Mutating an antibody Fv against a Pcc1-like KEOPS subunit

The target is a Pcc1-like subunit of the KEOPS complex from Euryarchaeota. Its site is a largely helical surface with a short loop at one edge.

Target: MIKMDRKIKLKIYTPNKDIVYKALKMEIDSAPYKKTSTIFENNEDFLYLQISSKDLSALRGTFNSYMNWLKVIMENLDE

Starting Fv: VH: QVQLQESGPGLVAPSQSLSITCTVSGFSLDDSSVNWVRQPPGKGLEWLGMIMIYDIKAYNSALKSRLSISKDNSKSQVFLKMNSLHTDDTARYYCARRGGDRTDYWGQGTTLTVSS VL: DIVLTQSPASLSASVGETVTITCRASGNLFGVLAWYQQKQGKSPQLLVYSFDDLEDGVPSRFSGSGSGTQYSLKINSLQPEDFGSYYCQHEGLPPWTFGGGTKLEIK

Computed backbone of the complex, before any changes:
């Protein structure tokens, strides 16, 4: 069985782009996910998030973790 | 050198409000999160909530309706407010820094007694 | 909310023994778990973060292990200073929760 890197790539559009970037980046940089690699960039029009792994279960778990953090951050900002 | 110090009223009557201040030094509230944790006498640790940069907050689900966390970055202070106190809220209250990937520094804690 | 179940709740052991404390989670933690030591009358102190990374200054006789929903703290060759209470905590998505604690007593 050949295991290949699987990737999730996401563009995030938010009126609070810089704040969302800084807050989520703090959690991404803190995350101990040893089987995944993450790219997170603050582009002019959107935030770019890429998660890569050879382990599908790890990929799903890391993605879910980041989406949960994003939910917390955005809920705080929409108030 | 990172330090956190809690200060509070010590004794409060039931139904009143609690306000505890966490004064920090050796790090910036602009790039670290602060947690609040309590421990009733002889019991375990209970997470109360946290505050992040830009006042992003999360709270213990069971206590959310009674809790408010805020901070003043210019004074290096974080505040815990809890309304409608019960005797069950008697505990030692801690603030703790989350720096990077771990909660690495804790204050000494301050004791709150809720008693008639 | 993630529930952490620690076992045993209390443990008696002699100096020089090896002990293991476990922490079971109601959902996958993805390794975002810490262990704290608390000596009587003192604040908690971080021992292990990210399930198996030792905090600076913690003796190598402490080790963490686990994955998914099952994690352990092992203390080899107990010393007199190791007696106290131990807590696991997850630091994933808030709300964060602690295990119920394990009290380690001298036999």
């Amino acid at each position: 069985m050949i295991k290949m890197d699987r990737k999730i790539k996401l563009k995030i559009y938010t009126p609070n782009k810089d704040i969302v970037y800084k807050a989520l980046k703090m959690e991404i940089d803190s995350a101990p996910y040893k089987k995944t690699s993450t790219i997170f960039e603050n582009n002019e029009d959107f935030l770019y998030l890429q998660i890569s792994s050879k382990d599908l279960s790890a990929l799903r778990g890391t993605f879910n973790s980041y989406m949960n953090w994003l939910k917390v951050i955005m809920e705080n900002l929409d108030e | 050198q990172v330090q956190l110090q809690e200060s509070g009223p010590g004794l409060v009557a039931p139904s009143q409000s609690l306000s505890i201040t966490c004064t920090v030094s050796g790090f910036s509230l602009d790039d670290s999160s602060v947690n609040w944790v309590r421990q009733p006498p002889g019991k375990g640790l209970e997470w109360l909530g946290m505050i992040m940069i830009y006042d992003i907050k999360a709270y213990n689900s069971a206590l959310k309706s009674r809790l408010s966390i805020s901070k003043d970055n210019s004074k290096s202070q974080v505040f815990l407010k809890m309304n409608s106190l019960h005797t069950d809220d008697t505990a030692r209250y801690y603030c703790a820094r989350r720096g990077g990937d771990r909660t690495d520094y804790w204050g000494q804690g301050t004791t709150l007694t809720v008693s008639s | 909310d993630i529930v952490l179940t620690q076992s045993p709740a209390s443990l008696s052991a002699s100096v020089g023994e090896t002990v293991t404390i476990t922490c079971r989670a109601s959902g996958n933690l993805f390794g975002v778990l810490a262990w704290y030591q608390q000596k009587q009358g003192k604040s908690p102190q971080l021992l292990v973060y990210s399930f198996d990374d030792l905090e600076d200054g913690v003796p190598s006789r402490f080790s963490g292990s686990g994955s998914g929903t099952q994690y352990s703290l092992k203390i080899n060759s107990l010393q007199p200073e190791d007696f106290g209470s131990y807590y696991c905590q997850h630091e994933g998505l808030p709300p964060w929760t602690f295990g119920g604690g394990t009290k380690l007593e001298i036999k």

Binder residues are marked HC (heavy chain) or LC (light chain), and unmarked residues belong to the target. Numbering is sequential along each chain, not by an antibody scheme. All structures and binding changes are a model's predictions, and none is measured. Each trial mutates the baseline, the best design so far.

The first trial is LC F51Y in CDR-L2, where the phenylalanine rests against K34. With this mutation, predicted affinity stays about where it was. The tyrosine contacts and hydrogen-bonds to S57, but the LC D52 salt bridge to K34 and the HC I53 contact with K22 go, perhaps cancelling the gain.

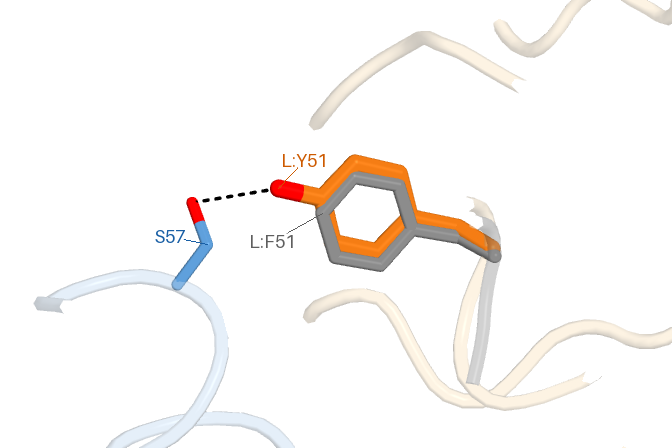
LC F51Y near S57, with the old binder laid onto the new pose, the old side chain gray, the new one orange and target residues blue. Throughout, dashed lines are the polar contacts of just the one model drawn; the text counts only contacts that most of the models share.

HC I56V shortens a CDR-H2 isoleucine that lies against I73 and N76. Against the baseline, the variant loses on predicted affinity. It has no reliable pose, so it is only a guess that valine falls short of this patch.

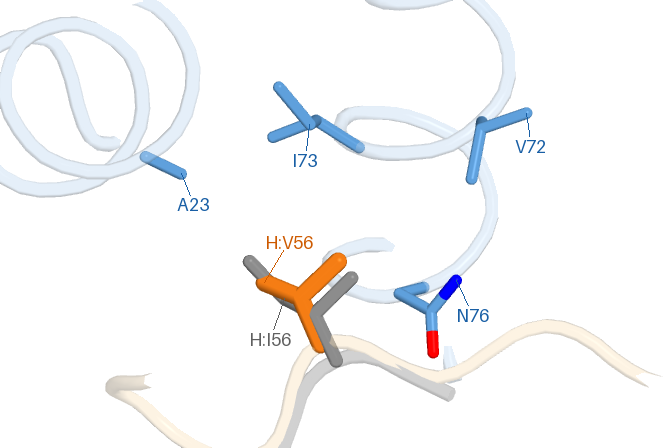
HC I56V with A23, V72, I73 and N76.

LC V32I lengthens a CDR-L1 valine that touches P32. The computed effect on binding is neutral. The isoleucine only grazes S65, apparently finding little extra surface to bury.

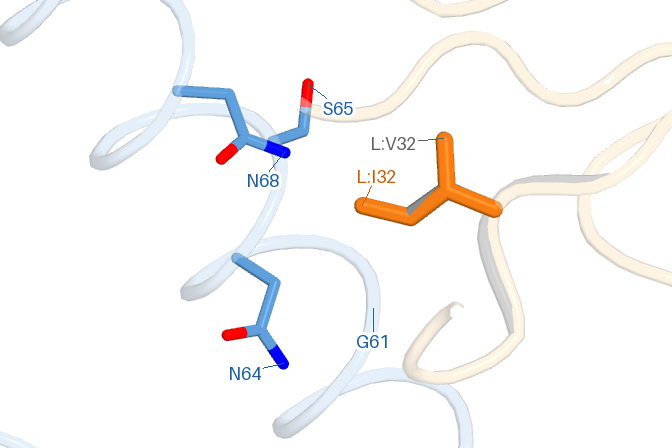
LC V32I with G61, N64, S65 and N68, the old binder laid onto the new pose.

HC G100V replaces a CDR-H3 glycine whose backbone hydrogen-bonds to S30. The predicted verdict is an equivalent binder. The valine loses that bond and just brushes M26 and S30, while HC R98 gains a hydrogen bond to S30 that may compensate.

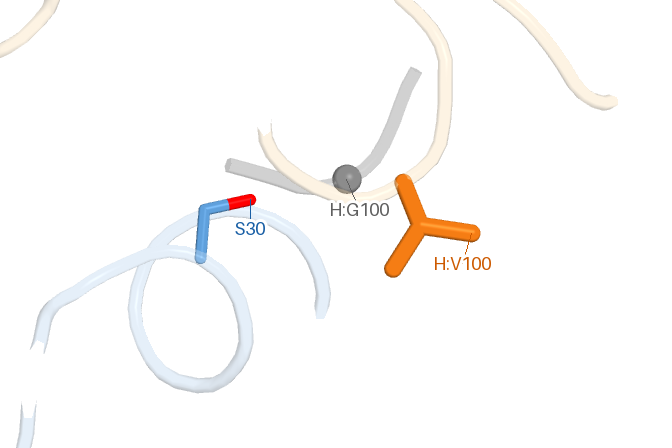
HC G100V beside S30.

LC F30H changes a CDR-L1 ring that sits against Y33 and G61. With histidine here, modelled affinity holds level. The smaller, more polar ring keeps only G61, suggesting that the Y33 contact contributes little.

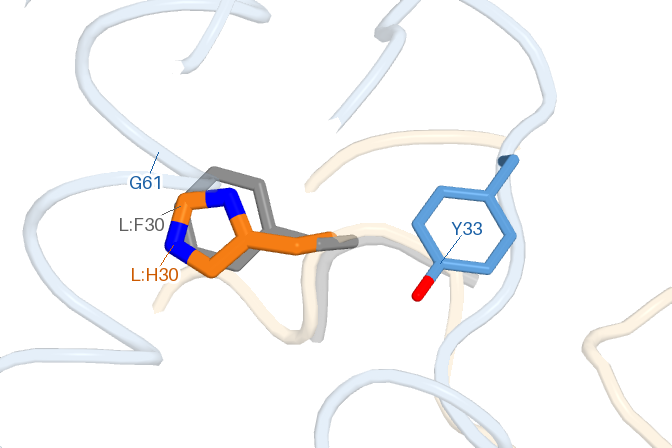
LC F30H with Y33 and G61.

LC V32Y puts a large ring in place of the valine on P32. The variant ties with the baseline on predicted affinity. Tyrosine touches A31, P32 and S65 and hydrogen-bonds to S65, so the contacts do not explain the tie.

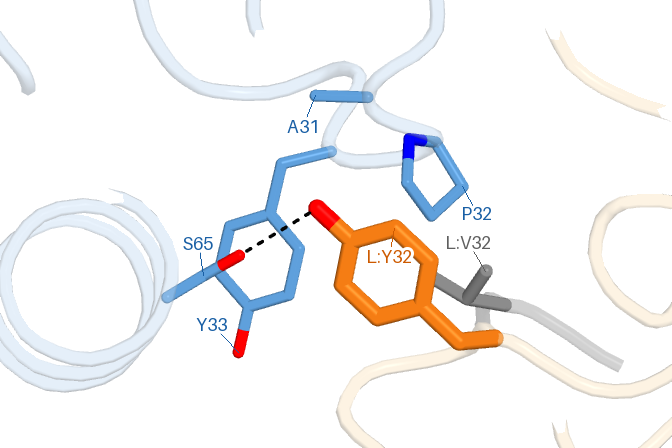
LC V32Y with A31, P32, Y33 and S65.

HC I56Q swaps the isoleucine on I73 and N76 for a polar side chain. The predicted effect is detrimental, and again the pose is uncertain. Since valine also does worse, the position probably needs both the reach and the hydrophobicity of isoleucine.

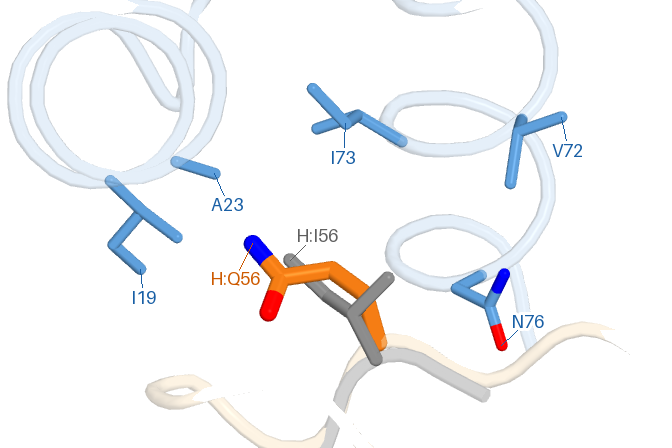
HC I56Q with I19, A23, V72, I73 and N76.

LC S50G removes a CDR-L2 side chain that meets P32. The result is a predicted equivalent of the baseline. Glycine makes only glancing contact with P32 and K34, so the serine seems dispensable.

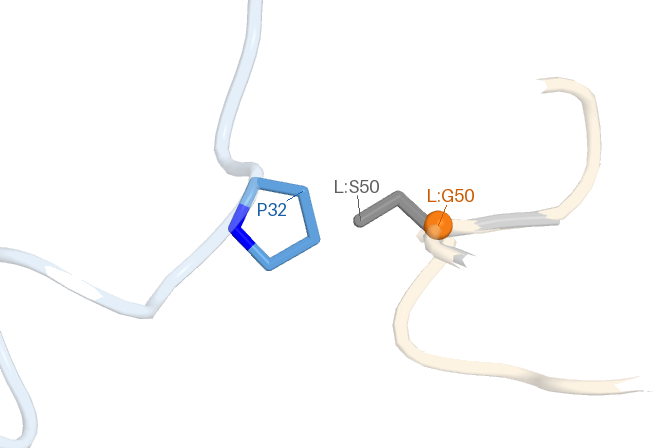
LC S50G beside P32.

LC L93V shortens a CDR-L3 leucine resting on N68. With this mutation, predicted affinity rises, and the variant becomes the baseline. Valine contacts S65 and W69 as well as N68, possibly because a compact side chain lets the loop settle closer to the helix.

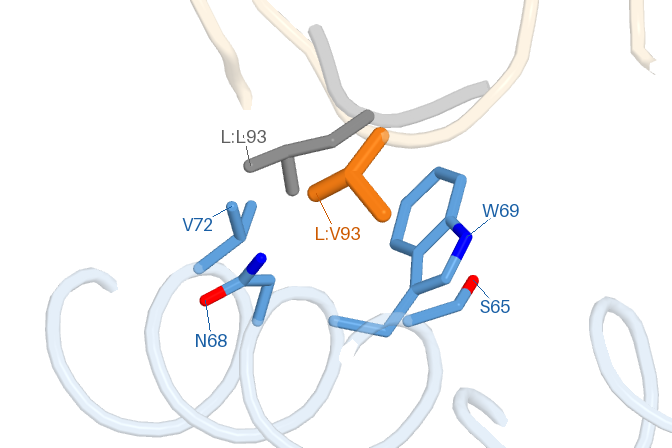
LC L93V with S65, N68, W69 and V72.

LC D53K reverses the charge of a CDR-L2 aspartate that forms a salt bridge with K34 in the current baseline. The variant wins on computed affinity and is carried forward. The lysine has no stable contact with the target, and losing a salt bridge does not explain a gain.

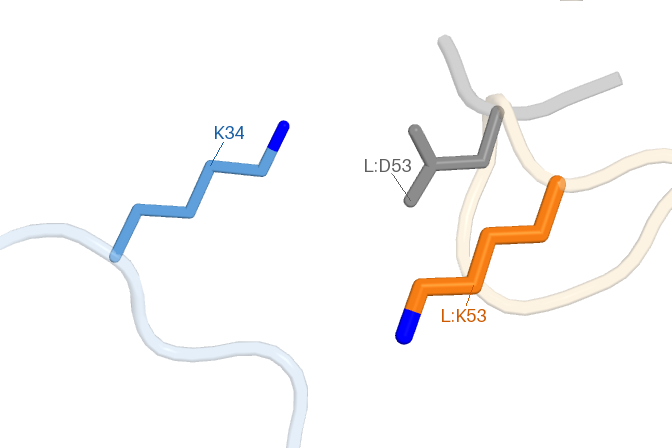
LC D53K near K34.

LC G92W puts the largest side chain on a CDR-L3 glycine that grazes W69. The modelled effect on binding is unfavorable. Tryptophan touches and hydrogen-bonds to Y33 and S65, and its backbone bonds to W69. LC W96 gains contact with W69, while LC F51 leaves K34. These contacts do not account for the loss, though the bulky indole may be hard to accommodate.

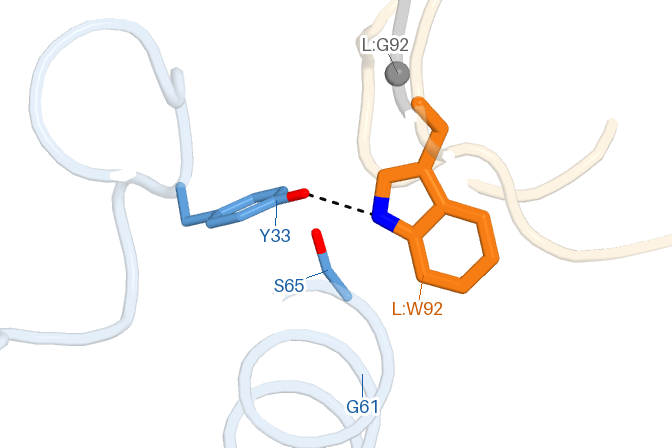
LC G92W with Y33, G61 and S65.

HC G100V is tried on the current baseline, where the glycine only brushes S30. The prediction is an impaired binder. Valine touches S30 just as lightly, but HC R98 loses its salt bridge to E27. Given the earlier tie, the cost of valine may depend on how that nearby arginine responds.

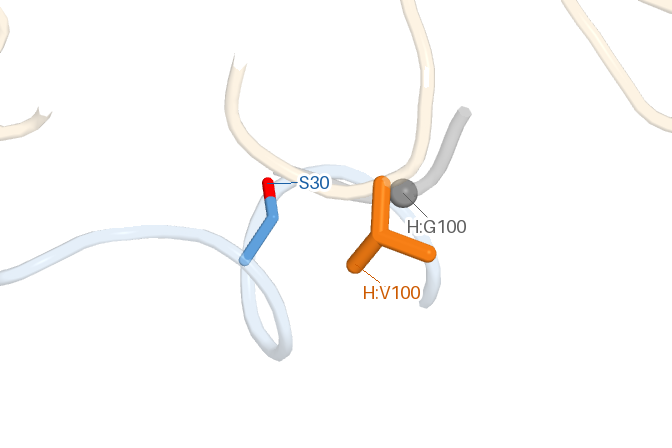
HC G100V beside S30 in the current baseline.

LC P94F replaces a CDR-L3 proline lying on W69. With phenylalanine, predicted affinity falls sharply. The ring touches W69 and V72, and LC V32 and LC W96 gain contact with Y33 and W69 respectively. However, LC V93 loses S65 and W69, so the ring may be pushing its neighbor off the helix.

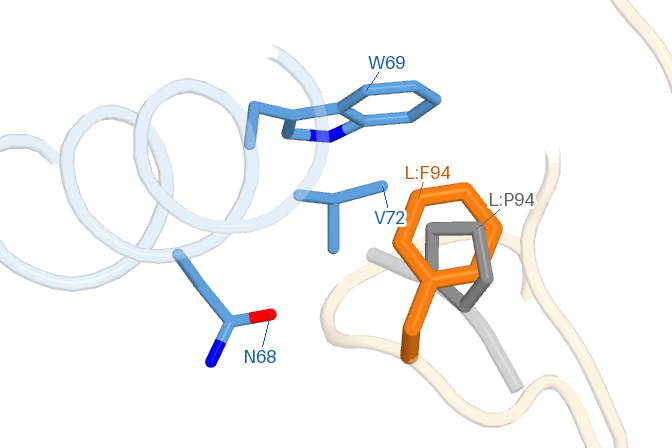
LC P94F with N68, W69 and V72.

LC G92Y places a phenol on the glycine that grazes W69. The variant beats the baseline on predicted affinity and replaces it. Tyrosine lies against Y33, G61 and S65, hydrogen-bonding to N64 and the G61 backbone. HC M50 gains contact with W69, HC M52 with E27, and LC V32 with Y33, while LC S50 leaves P32, LC F51 leaves K34, and LC V93 leaves S65. A narrower ring with a hydroxyl at its tip probably suits this spot, reaching polar partners that tryptophan misses.

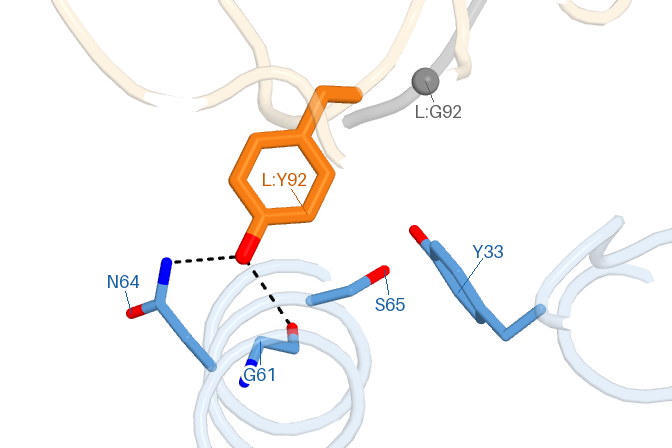
LC G92Y with Y33, G61, N64 and S65.

HC D31E lengthens a CDR-H1 aspartate that skims M26. The computed effect is neutral. Glutamate keeps the same charge and faint contact, as expected at the rim of an interface.

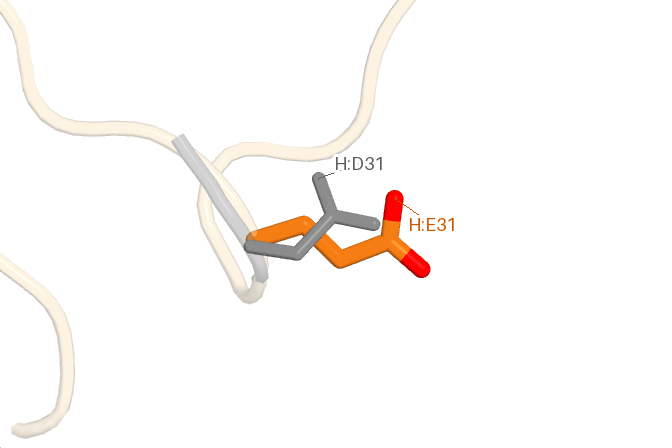
HC D31E, with no target residue close enough to be drawn.

LC P94I puts a branched aliphatic side chain in place of the proline on W69. The verdict is a predicted improvement, and this becomes the baseline. Isoleucine touches W69 and V72, and its backbone hydrogen-bonds to N68. Replacing proline frees a backbone NH, but phenylalanine has one too and forms no such bond. Side-chain shape probably matters, although the two are tested on different baselines.

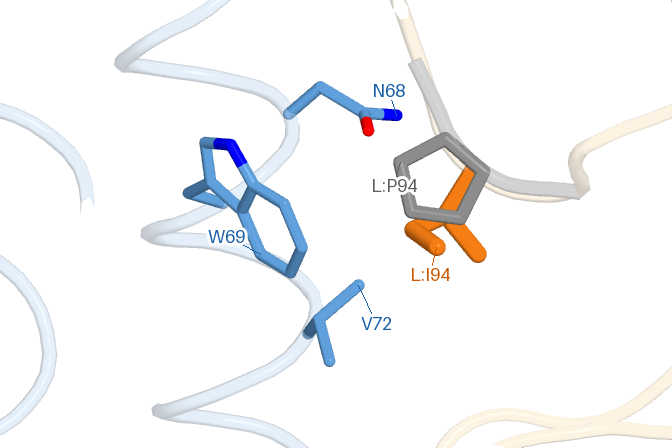
LC P94I with N68, W69 and V72.

HC M52W enlarges a CDR-H2 methionine that contacts E27 and W69. With tryptophan, predicted affinity is about unchanged. It keeps both contacts and adds A23 and M26, but HC D101 leaves S30 and LC V32 leaves P32, which may offset the extra burial.

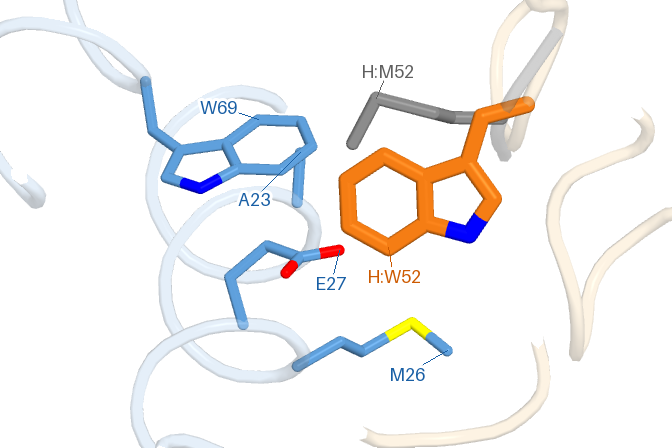
HC M52W with A23, M26, E27 and W69.

The best design carries LC D53K, LC G92Y, LC L93V and LC P94I. It is predicted to bind far better than the start, with a confidently modelled interface.

Final Fv: VH: QVQLQESGPGLVAPSQSLSITCTVSGFSLDDSSVNWVRQPPGKGLEWLGMIMIYDIKAYNSALKSRLSISKDNSKSQVFLKMNSLHTDDTARYYCARRGGDRTDYWGQGTTLTVSS VL: DIVLTQSPASLSASVGETVTITCRASGNLFGVLAWYQQKQGKSPQLLVYSFDKLEDGVPSRFSGSGSGTQYSLKINSLQPEDFGSYYCQHEYVIPWTFGGGTKLEIK

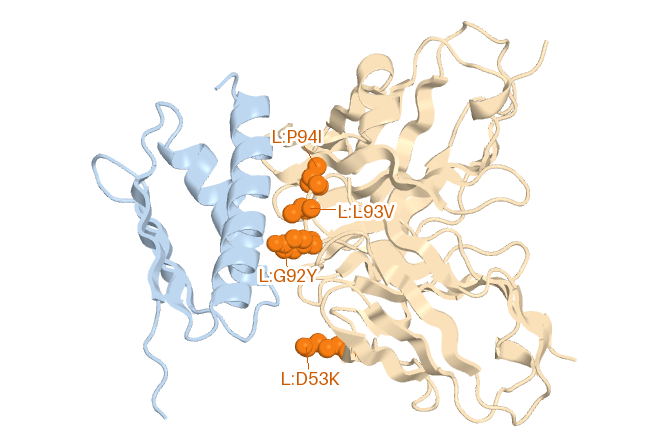
The final complex, with the target pale blue, the binder pale orange and the changed side chains as orange spheres.

On this target, the predictions favor a close fit between CDR-L3 and the helix running from G61 to V72. That means tyrosine at LC 92 to bond with G61 and N64, a compact valine at LC 93 against N68, and isoleucine at LC 94 over W69 and V72. HC M50, HC M52 and LC W96 complete the hydrophobic cover of W69.

The predictions also favor keeping isoleucine at HC 56 against I73 and N76, and glycine at HC 100 beside the salt bridge from HC R98 to E27. HC I53 and HC Y54 cover the patch around K22, and the HC K57 backbone bonds to N76, though none of these three is tested. Lysine is preferred to aspartate at LC 53, but it ends up near the like-charged K34, so that preference remains unexplained.

LC 30, LC 32, LC 50, LC 51, HC 31 and HC 52 tolerate the mutations tried without predicted gain. The choices to avoid are tryptophan at LC 92, phenylalanine at LC 94, a shorter or polar side chain at HC 56, and valine at HC 100. Added contacts alone are a poor guide here, especially when a large ring makes them at its neighbors' expense.